# Fitting a Three-Helix Minibinder to a Charged Groove

A protein surface that mixes arginines, acidic residues and an exposed tryptophan poses a problem of matching. Each charge on the target calls for an opposite charge or a hydrogen bond, while the greasy patches between them call for side chains of the right size. The target here is a nuclear transport factor 2 family protein from Microbacterium proteolyticum, and the binder is a minibinder of 63 residues. All structures and outcomes below are computed by a prediction model; nothing has been measured in the laboratory.

Target sequence: MGSRGALSGRLPVADGEPVASVAYSVLRRDWANGTTTPVPSSSPDDRARVIAAAWAAEEQLLTPGVRGDSAALRRLLAEDFVEIGQSGRRWTRDDIIAALVSDPGRGGGELSEREARRLAPALVLLHYLLRLDGRNSRRTSIWRSEPEPRCVFHQGTPVP

Starting binder sequence: DFKESYEEAKKEIRKVLEAGEKSGNEEEAKEKGLEIIEEYYENGLITEEQAKRLILAVEYYFQ

Predicted starting complex, target first:
């Protein structure tokens, strides 16, 4: 909200803004004018599309074929990707690729209790419960959505 | 040949890890996997690079 406007009806309310408020309003106006290029839409359809792409990408990472394919993993994992494993160990993208190509594990599992939230125009936060082979873990992923979905963070926490 | 032995080691490790996953004995399965890798490496059946890759696979499996 910029400066306070005069109230209608009779007399203007306060004519001026505090000095700090005026400086803030000027900076905000200059920022808006400097961004006259089209910006990404935040419409419900665009939000739904971005979130759906993040879920699809998360599910691909759980697919056995993808987990054994280093090129596929490099497309889905950001260069700065970090995972905190259920043991608390920190894993880099290169370590995970080396591990999965050697043994992709089972992959799969059932995802439930899905939640998604856009943290920023190009960042999606996912939460879900993963049930795999009788065990539950809670999973958190952060996906960068532009130009293609790339996971920047994953953490799994065991559920007793 | 190292490639053939490496594939055999992977099969043995996968069996141990899958059994531990089903039984819930994850730490024991990890220990058994590491023992298989050590045996293959000490007997000259796999290279140091292959052993390192298998160690990462065992350590990541339950993450």
């Amino acid at each position: 909200m910029g400066s306070r406007g005069a109230l209608s009806g009779r007399l203007p309310v306060a004519d001026g803004e505090p000095v700090a408020s005026v400086a803030y309003s000027v900076l905000r106006r200059d920022w808006a004018n400097g961004t006259t290029t089209p910006v990404p839409s935040s419409s419900p359809d665009d939000r739904a599309r971005v979130i759906a792409a993040a879920w699809a990408a998360e599910e691909q990472l759980l697919t056995p074929g993808v987990r054994g394919d280093s090129a596929a993993l490099r497309r889905l994992l950001a260069e700065d990707f970090v995972e905190i494993g259920q043991s608390g160990r920190r894993w880099t993208r290169d370590d995970i690729i080396a591990a999965l190509v050697s043994d992709p594990g089972r992959g799969g599992g059932e995802l439930s209790e899905r939640e998604a939230r856009r943290l920023a125009p190009a960042l999606v936060l996912l939460h879900y419960l993963l049930r795999l082979d009788g065990r539950n873990s809670r999973r958190t992923s952060i996906w960068r959505s532009e130009p293609e979905p790339r996971c920047v963070f994953h953490q799994g926490t065991p559920v007793p | 040949d190292f490639k053939e032995s490496y594939e055999e080691a992977k099969k043995e490790i996968r069996k141990v890890l899958e059994a531990g996953e089903k039984s819930g004995n994850e730490e024991e399965a990890k220990e058994k996997g590491l023992e298989i890798i050590e045996e293959y490496y000490e007997n000259g059946l796999i290279t140091e690079e292959q052993a390192k890759r298998l160690i990462l696979a065992v350590e990541y499996y339950f993450q």

The target site offers basic Arg89, Arg106, Arg135 and Arg139, acidic Glu83, Asp103 and Asp133, and a nonpolar area around Trp91, Ile96, Ala99 and Leu100. In the starting model, binder helix 3 covers that nonpolar area with Tyr60, which also hydrogen-bonds to target Glu83. Its neighbor Glu59 forms a salt bridge with target Arg89, and Leu56 and Ala57 pack on target Ala99. On helix 1, binder Glu21 pairs with target Arg106 but sits close to the like-charged Asp133. Binder Glu26, on helix 2, pairs with target Arg135. The C-terminal Gln63 hydrogen-bonds around target Gln86 and Ser87.

Each design below is compared with the parent sequence, which is replaced only when a design is predicted to surpass it.

## S23G, E26D and Q63F

This design is expected to be a weaker binder than the parent sequence, which is kept. Gln63 had packed on target Gly85 and Trp91 and hydrogen-bonded to Gln86, Ser87 and Trp91. Phe63 instead packs on target Gln86, Ser137 and Pro158, and the whole pose shifts. Asp26 keeps the salt bridge with target Arg135, while Gly23 loses a marginal contact there. A likely factor is that phenylalanine's side chain cannot hydrogen-bond as glutamine's did, though the three substitutions are not separated.

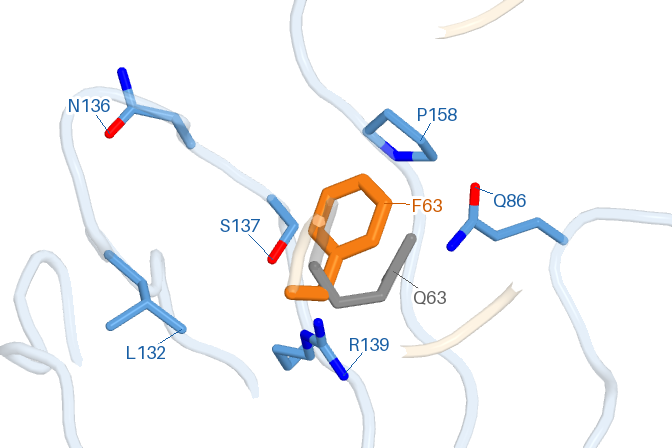
Q63F near target Gln86, Ser137 and Pro158, with the old side chain gray, the new one orange and the target's residues blue. In every panel, a dashed line is a polar contact in that particular model; the text follows the consensus of the predictions, so the two can differ.

## F62Y and Q63K

The modelled interface deteriorates sharply, and the parent sequence stands. Position 62, in the C-terminal loop, only grazes target Gln86 with either aromatic residue. Lys63 retains a backbone-to-backbone hydrogen bond with Gln86 but loses the side-chain hydrogen bonds and the packing on Trp91. It also lies close to target Arg67 and Arg139, so repulsion between like charges probably contributes.

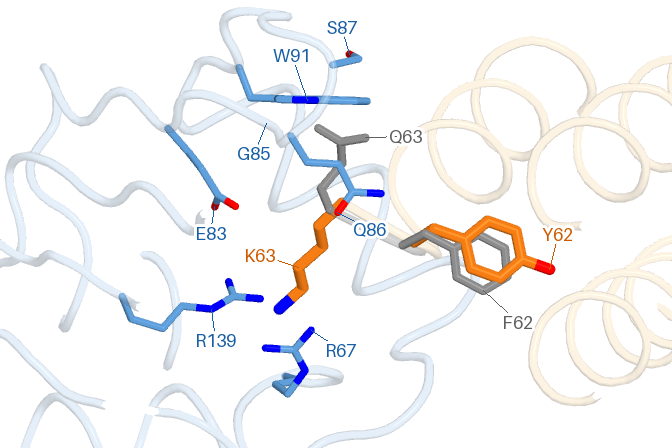
Q63K and F62Y beside target Arg67, Gln86, Ser87, Trp91 and Arg139.

## S23D and Y60F

Together these substitutions are predicted to impair binding severely, so neither is carried forward. The model no longer places the binder with confidence, which leaves no new contacts to interpret. In the parent, Tyr60 hydrogen-bonds to target Glu83 and packs across Trp91, Ile96, Ala99 and Leu100. Phenylalanine keeps the ring but lacks the hydroxyl, so losing the bond to Glu83 may matter; the share due to S23D is unknown.

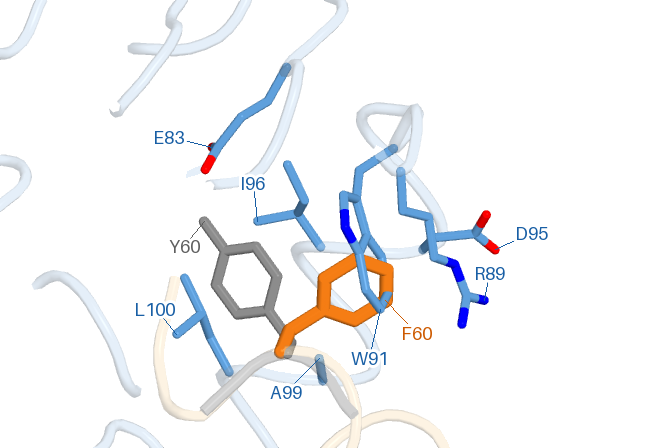
Y60F laid onto the earlier pose, with target Glu83, Trp91, Ile96, Ala99 and Leu100.

## A57Y and Q63T

This design scores far below the parent sequence, which remains in place. Here too the predicted placement is unreliable. Ala57 had packed on target Ala99, where a tyrosine is much bulkier, and Gln63 had supplied the hydrogen bonds to Gln86 and Ser87. Threonine is shorter than glutamine and may not reach them. Either change could be responsible.

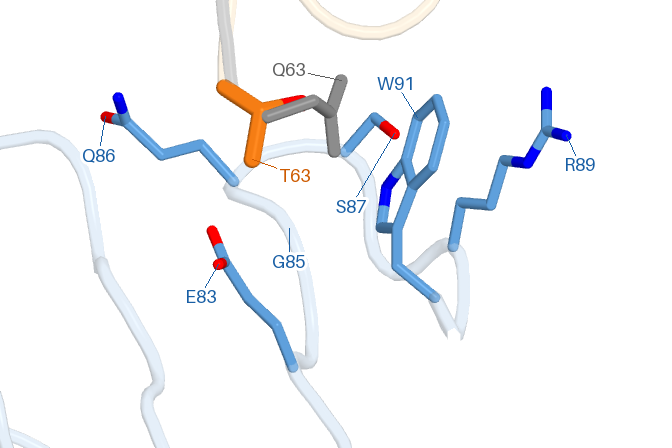
Q63T with target Gly85, Gln86, Ser87 and Trp91.

## K22Y and L56V

The pair is expected to bind less well than the parent sequence, which is retained. Lys22, on helix 1, had sat near the like-charged target Arg106; Tyr22 makes no lasting contact with the target. Val56 still packs on target Ala99, but Glu59 no longer packs on Trp91, nor Glu21 on Asp133. Valine's smaller size may leave helix 3 less well supported, although K22Y could also be at fault.

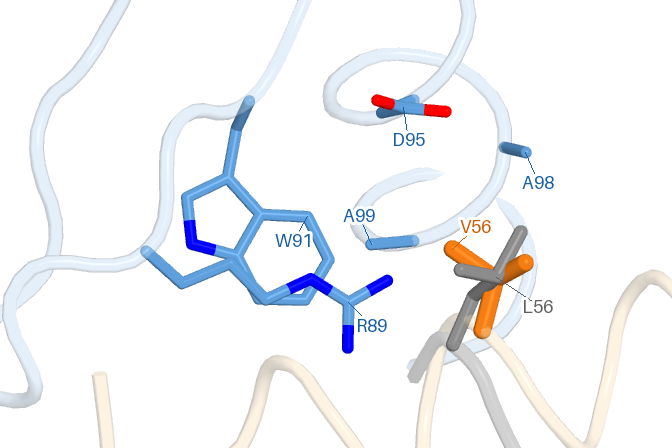
L56V with target Trp91, Asp95, Ala98 and Ala99.

## R14V, L56Q and E59K

Predicted binding collapses relative to the parent sequence, and all three substitutions are dropped. The binder has no dependable position in the model. In the parent, Arg14 is only marginally in touch with target Asp103, Leu56 packs on Ala99, and Glu59 pairs with Arg89 while packing on Trp91. E59K would set a positive charge against Arg89, a plausible cause of trouble, but the triple change cannot prove it.

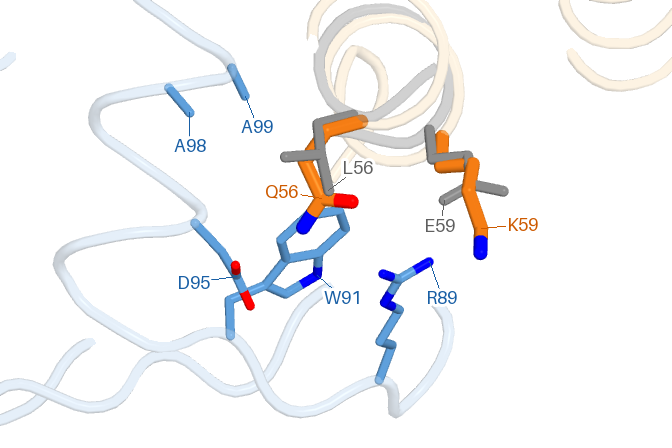
L56Q and E59K laid onto the earlier pose, with target Arg89, Trp91 and Ala99.

## Y6H, K10Q and Y60I

The outcome is a much weaker predicted binder, and the parent sequence is unchanged. No trustworthy interface is modelled. Tyr6 had hydrogen-bonded to target Ser102, near which Lys10 made a faint contact, and Tyr60 had joined Glu83 to the nonpolar patch. Isoleucine offers neither an aromatic ring nor a hydrogen-bonding group, which may explain part of the loss.

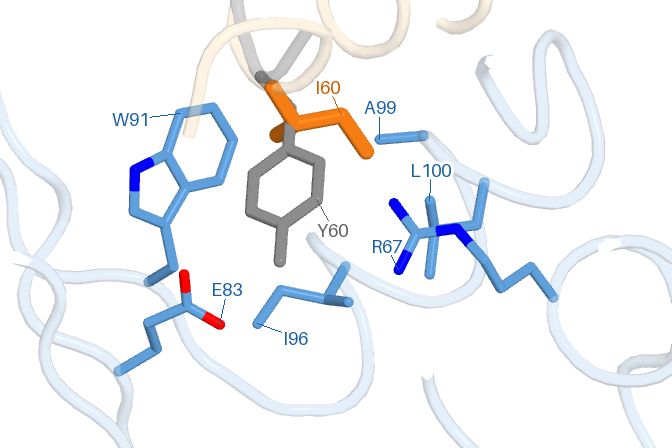
Y60I laid onto the earlier pose, with target Glu83, Trp91, Ile96, Ala99 and Leu100.

## R14F, K22Q and E59S

This combination scores far below the parent sequence and is set aside. Its pose is too uncertain to read. Lys22 is again exchanged for an uncharged residue near target Arg106, and Arg14 for an aromatic one near Asp103. Serine at 59 has no charge to pair with target Arg89, a reasonable partial explanation, though not an isolated one.

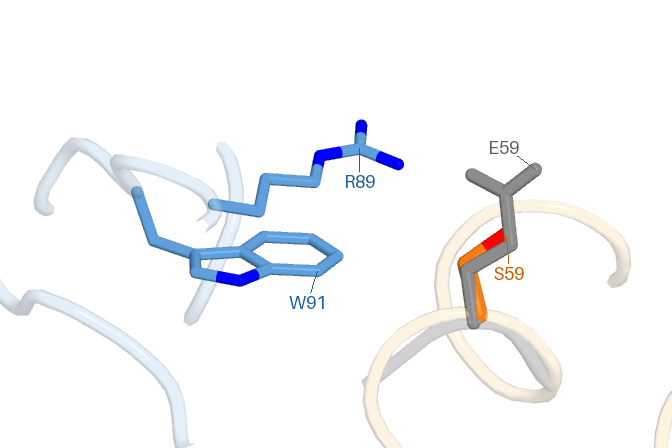
E59S laid onto the earlier pose, with target Arg89 and Trp91.

## E18F and E59P

The modelled interface deteriorates greatly, leaving the parent sequence as it was. Glu18 had made only slight contact with target Arg106, whereas Glu59 held Arg89 and Trp91. The prediction gives no settled arrangement for the new residues. Proline disfavors the interior of a helix, so E59P may disturb helix 3 as well as remove the charge.

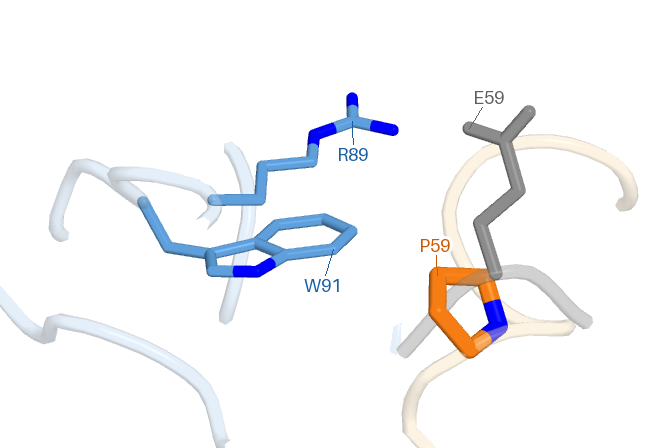
E59P laid onto the earlier pose, with target Arg89 and Trp91.

## E21Q and Q63E

This design is predicted to improve binding, and it becomes the parent sequence. Glu21 had faced target Asp133 with like charge; Gln21 hydrogen-bonds to it instead, at the price of the salt bridge with Arg106. Glu63 keeps the packing on Gly85 and Trp91. Its side chain hydrogen-bonds to Ser87 and to the backbone of Gln86 and Ser87, while its own backbone bonds to Gln86 and Arg139. Better charge matching at both positions is a likely reason, but their contributions are not separated.

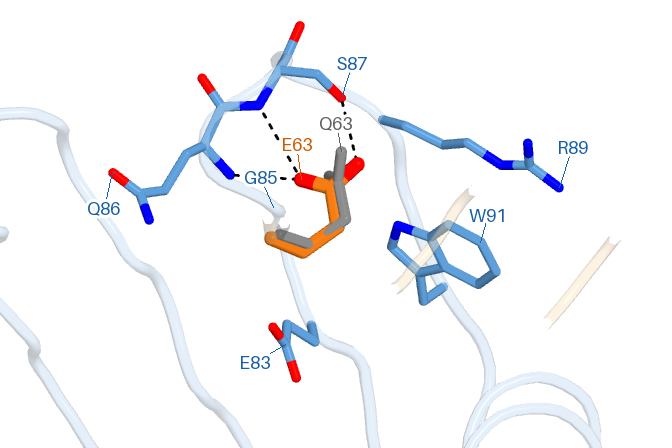
Q63E with target Gly85, Gln86, Ser87, Arg89 and Trp91.

## Q21Y and E63L

The new pair is expected to be a far weaker binder, so Gln21 and Glu63 stay. Confidence in the modelled complex is lost. Leucine can pack, but its side chain cannot replace the hydrogen bonds Glu63 makes around target Gln86 and Ser87. That may account for some of the drop, with Q21Y a second possible cause beside Asp133.

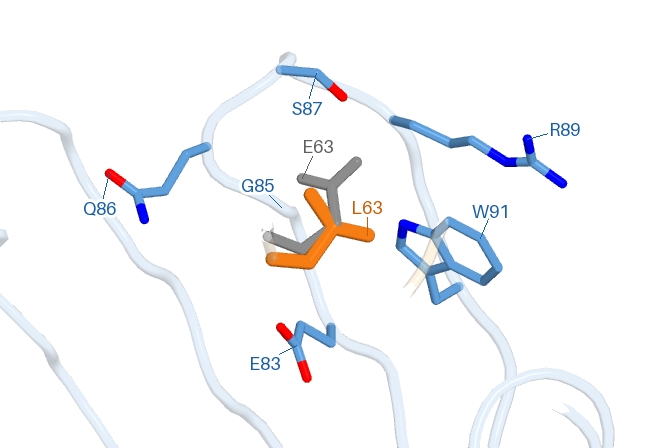
E63L laid onto the earlier pose, with target Gly85, Gln86, Ser87 and Trp91.

## E26N, E59W and Y61R

Predicted binding is badly impaired, and the parent sequence is kept. The model finds no firm placement. Two acidic residues that pair with target arginines, Glu26 with Arg135 and Glu59 with Arg89, are neutralized at once, while Y61R adds a positive charge near Arg106. The loss of charge matching is the simplest inference, without saying which position dominates.

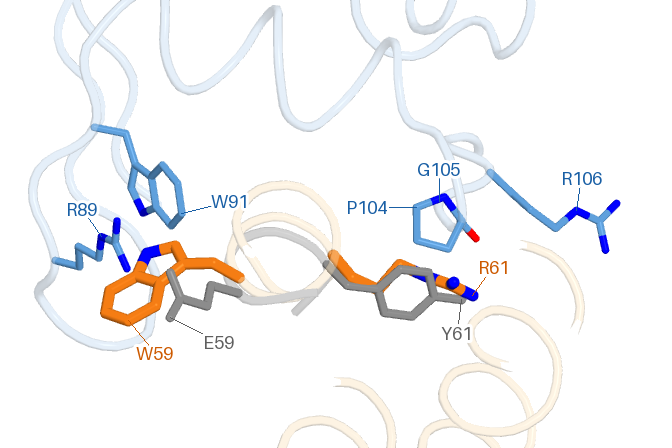
E59W and Y61R laid onto the earlier pose, with target Arg89, Trp91 and Arg106.

## L17I and E63S

This design falls far below the parent sequence, which is not replaced. Ile17 merely brushes target Pro104, where Leu17 had no lasting contact. Ser63 packs on Trp91 but gives up every hydrogen bond that Glu63 made, and Glu59 loses its packing on Trp91. Serine is probably too short to serve this site.

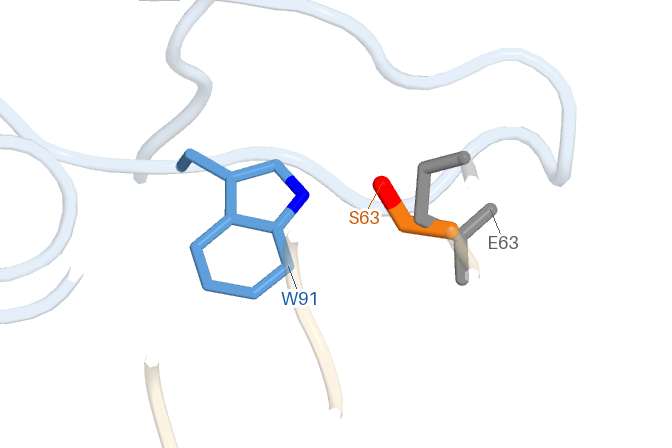
E63S beside target Trp91.

## K10R and A57M

The modelled interface improves, and both substitutions enter the parent sequence. Lys10 had grazed target Ser102; Arg10 packs on Pro104. Met57 exchanges Ala57's packing on Ala99 for packing on Ser102 and Asp103. Gln21 loses its hydrogen bond to Asp133, yet the overall prediction still rises. The larger side chains may simply cover more of the target, though neither is tested alone.

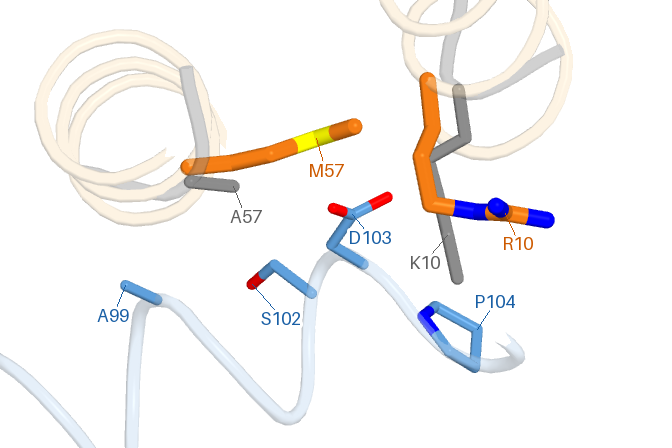
A57M and K10R with target Ala99, Ser102, Asp103 and Pro104.

## R14A and F62T

The prediction is essentially level with the parent sequence, so the parent stays. Arg14 now forms a salt bridge with target Asp103 and hydrogen-bonds to the backbone of Asp103 and Pro104; Ala14 loses all of this. Tyr61 also loses its packing on Asp103 and its backbone hydrogen bond to Arg106. Gln21 regains its bond to Asp133, which may offset part of the cost. Thr62 touches Gln86 as lightly as Phe62 did.

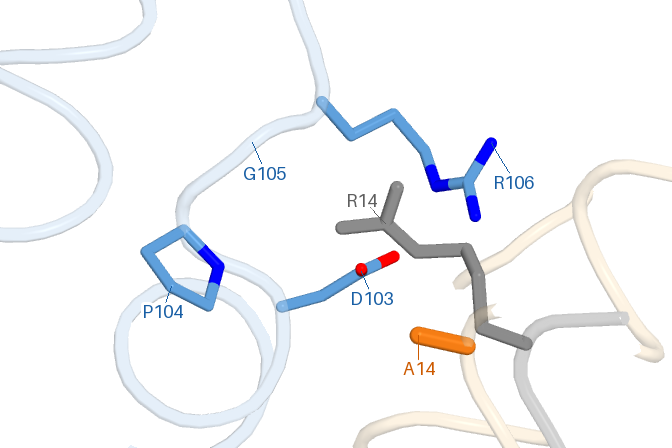
R14A with target Asp103, Pro104 and Arg106.

## M57E, E59L and E63H

All three changes together are expected to weaken binding greatly, and none is adopted. The predicted pose cannot be relied upon. Met57 had packed on target Ser102 and Asp103, so M57E brings a negative charge toward an acidic residue. E59L also removes the partner of Arg89, and E63H replaces the acid near Gln86 and Ser87. The damage cannot be divided among them.

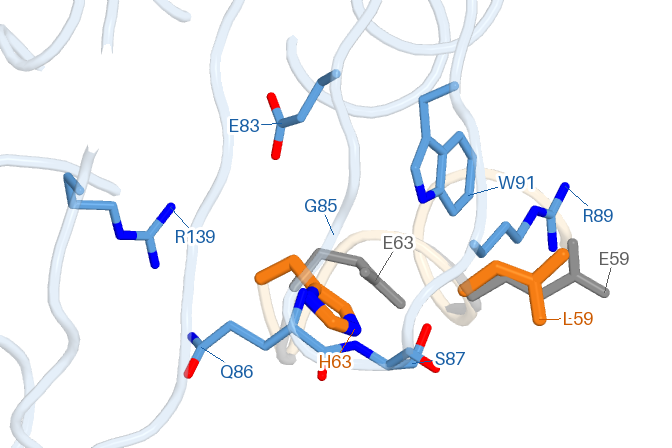
E63H and E59L laid onto the earlier pose, with target Gln86, Ser87, Arg89, Trp91 and Arg139.

## R14Q and R53M

This design scores about even with the parent sequence, which is retained. Gln14 replaces the salt bridge with a hydrogen bond to target Asp103, and Met53 lightly touches Ala98, Val101 and Ser102. Glu63 loses its backbone hydrogen bonds to Gln86 and Arg139. The contacts do not fully explain why these losses cost so little.

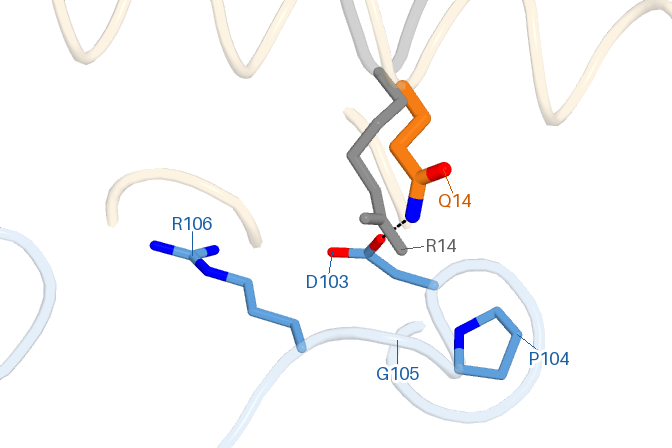
R14Q with target Asp103, Pro104 and Arg106.

## Y6F, Q21A and F62Y

The combination is predicted to improve binding and is carried forward. Phe6 gives up the hydrogen bond to target Ser102, leaving only a light contact, and Ala21 still packs on Asp133. Tyr62 gains a backbone hydrogen bond to Gln86, while Tyr61 gains a side-chain one to Arg106. Since a backbone bond does not use the new hydroxyl, a small shift in fit may matter more than the added group; the three changes remain unseparated.

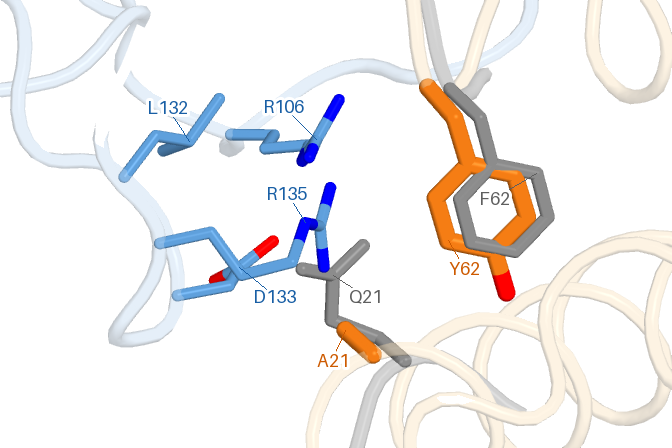
Q21A and F62Y with target Arg106, Asp133 and Arg135.

## The Final Design

This last parent sequence is the overall best, and it is predicted to be a far stronger binder than the starting design. It carries Y6F, K10R, E21A, A57M, F62Y and Q63E.

Final binder sequence: DFKESFEEARKEIRKVLEAGAKSGNEEEAKEKGLEIIEEYYENGLITEEQAKRLILMVEYYYE

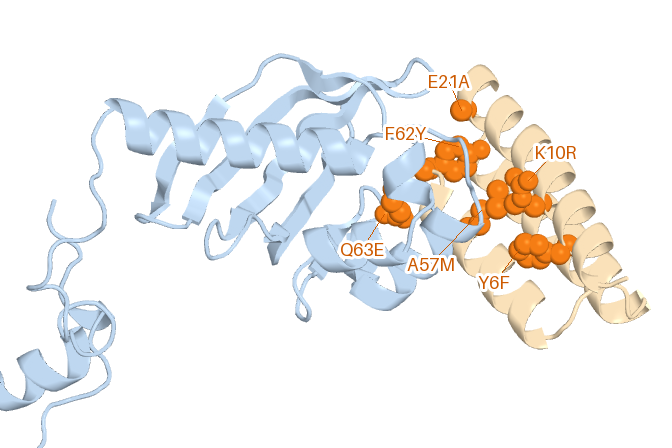
The whole final complex, with the target pale blue, the binder pale orange and the side chains that differ from the start shown as orange spheres.

## What This Target Wants from a Binder

The predictions favor a helix 3 that joins charge to aromatic packing. Position 59 is best left as glutamate, facing target Arg89 and Trp91: every replacement tried there accompanies a large predicted loss, though always alongside other changes. Position 60 favors tyrosine, which combines a hydrogen bond to Glu83 with broad nonpolar packing. Leucine suits position 56 by Ala99, and methionine is the best residue seen at 57; tyrosine and glutamate there appear only in poor designs.

At position 63, glutamate is favored for its hydrogen bonds around Gln86 and Ser87. Lysine, short polar residues and purely nonpolar ones all coincide with weaker predictions. Glutamate at 26 remains the sensible partner for Arg135.

Helix 1 is more forgiving in places. Near Asp133, position 21 accepts a small or neutral polar residue, but tyrosine appears in a failed combination. Arginine at 10 packs on Pro104. Arginine at 14 pairs with Asp103, yet alanine and glutamine score about level in their combinations, so that salt bridge looks helpful rather than essential.

Above all, the predictions advise against placing positive charge beside the target's arginines or giving up hydrogen bonds at the C-terminus for bulk alone. Because most substitutions were tested together, these remain working preferences, best checked one position at a time.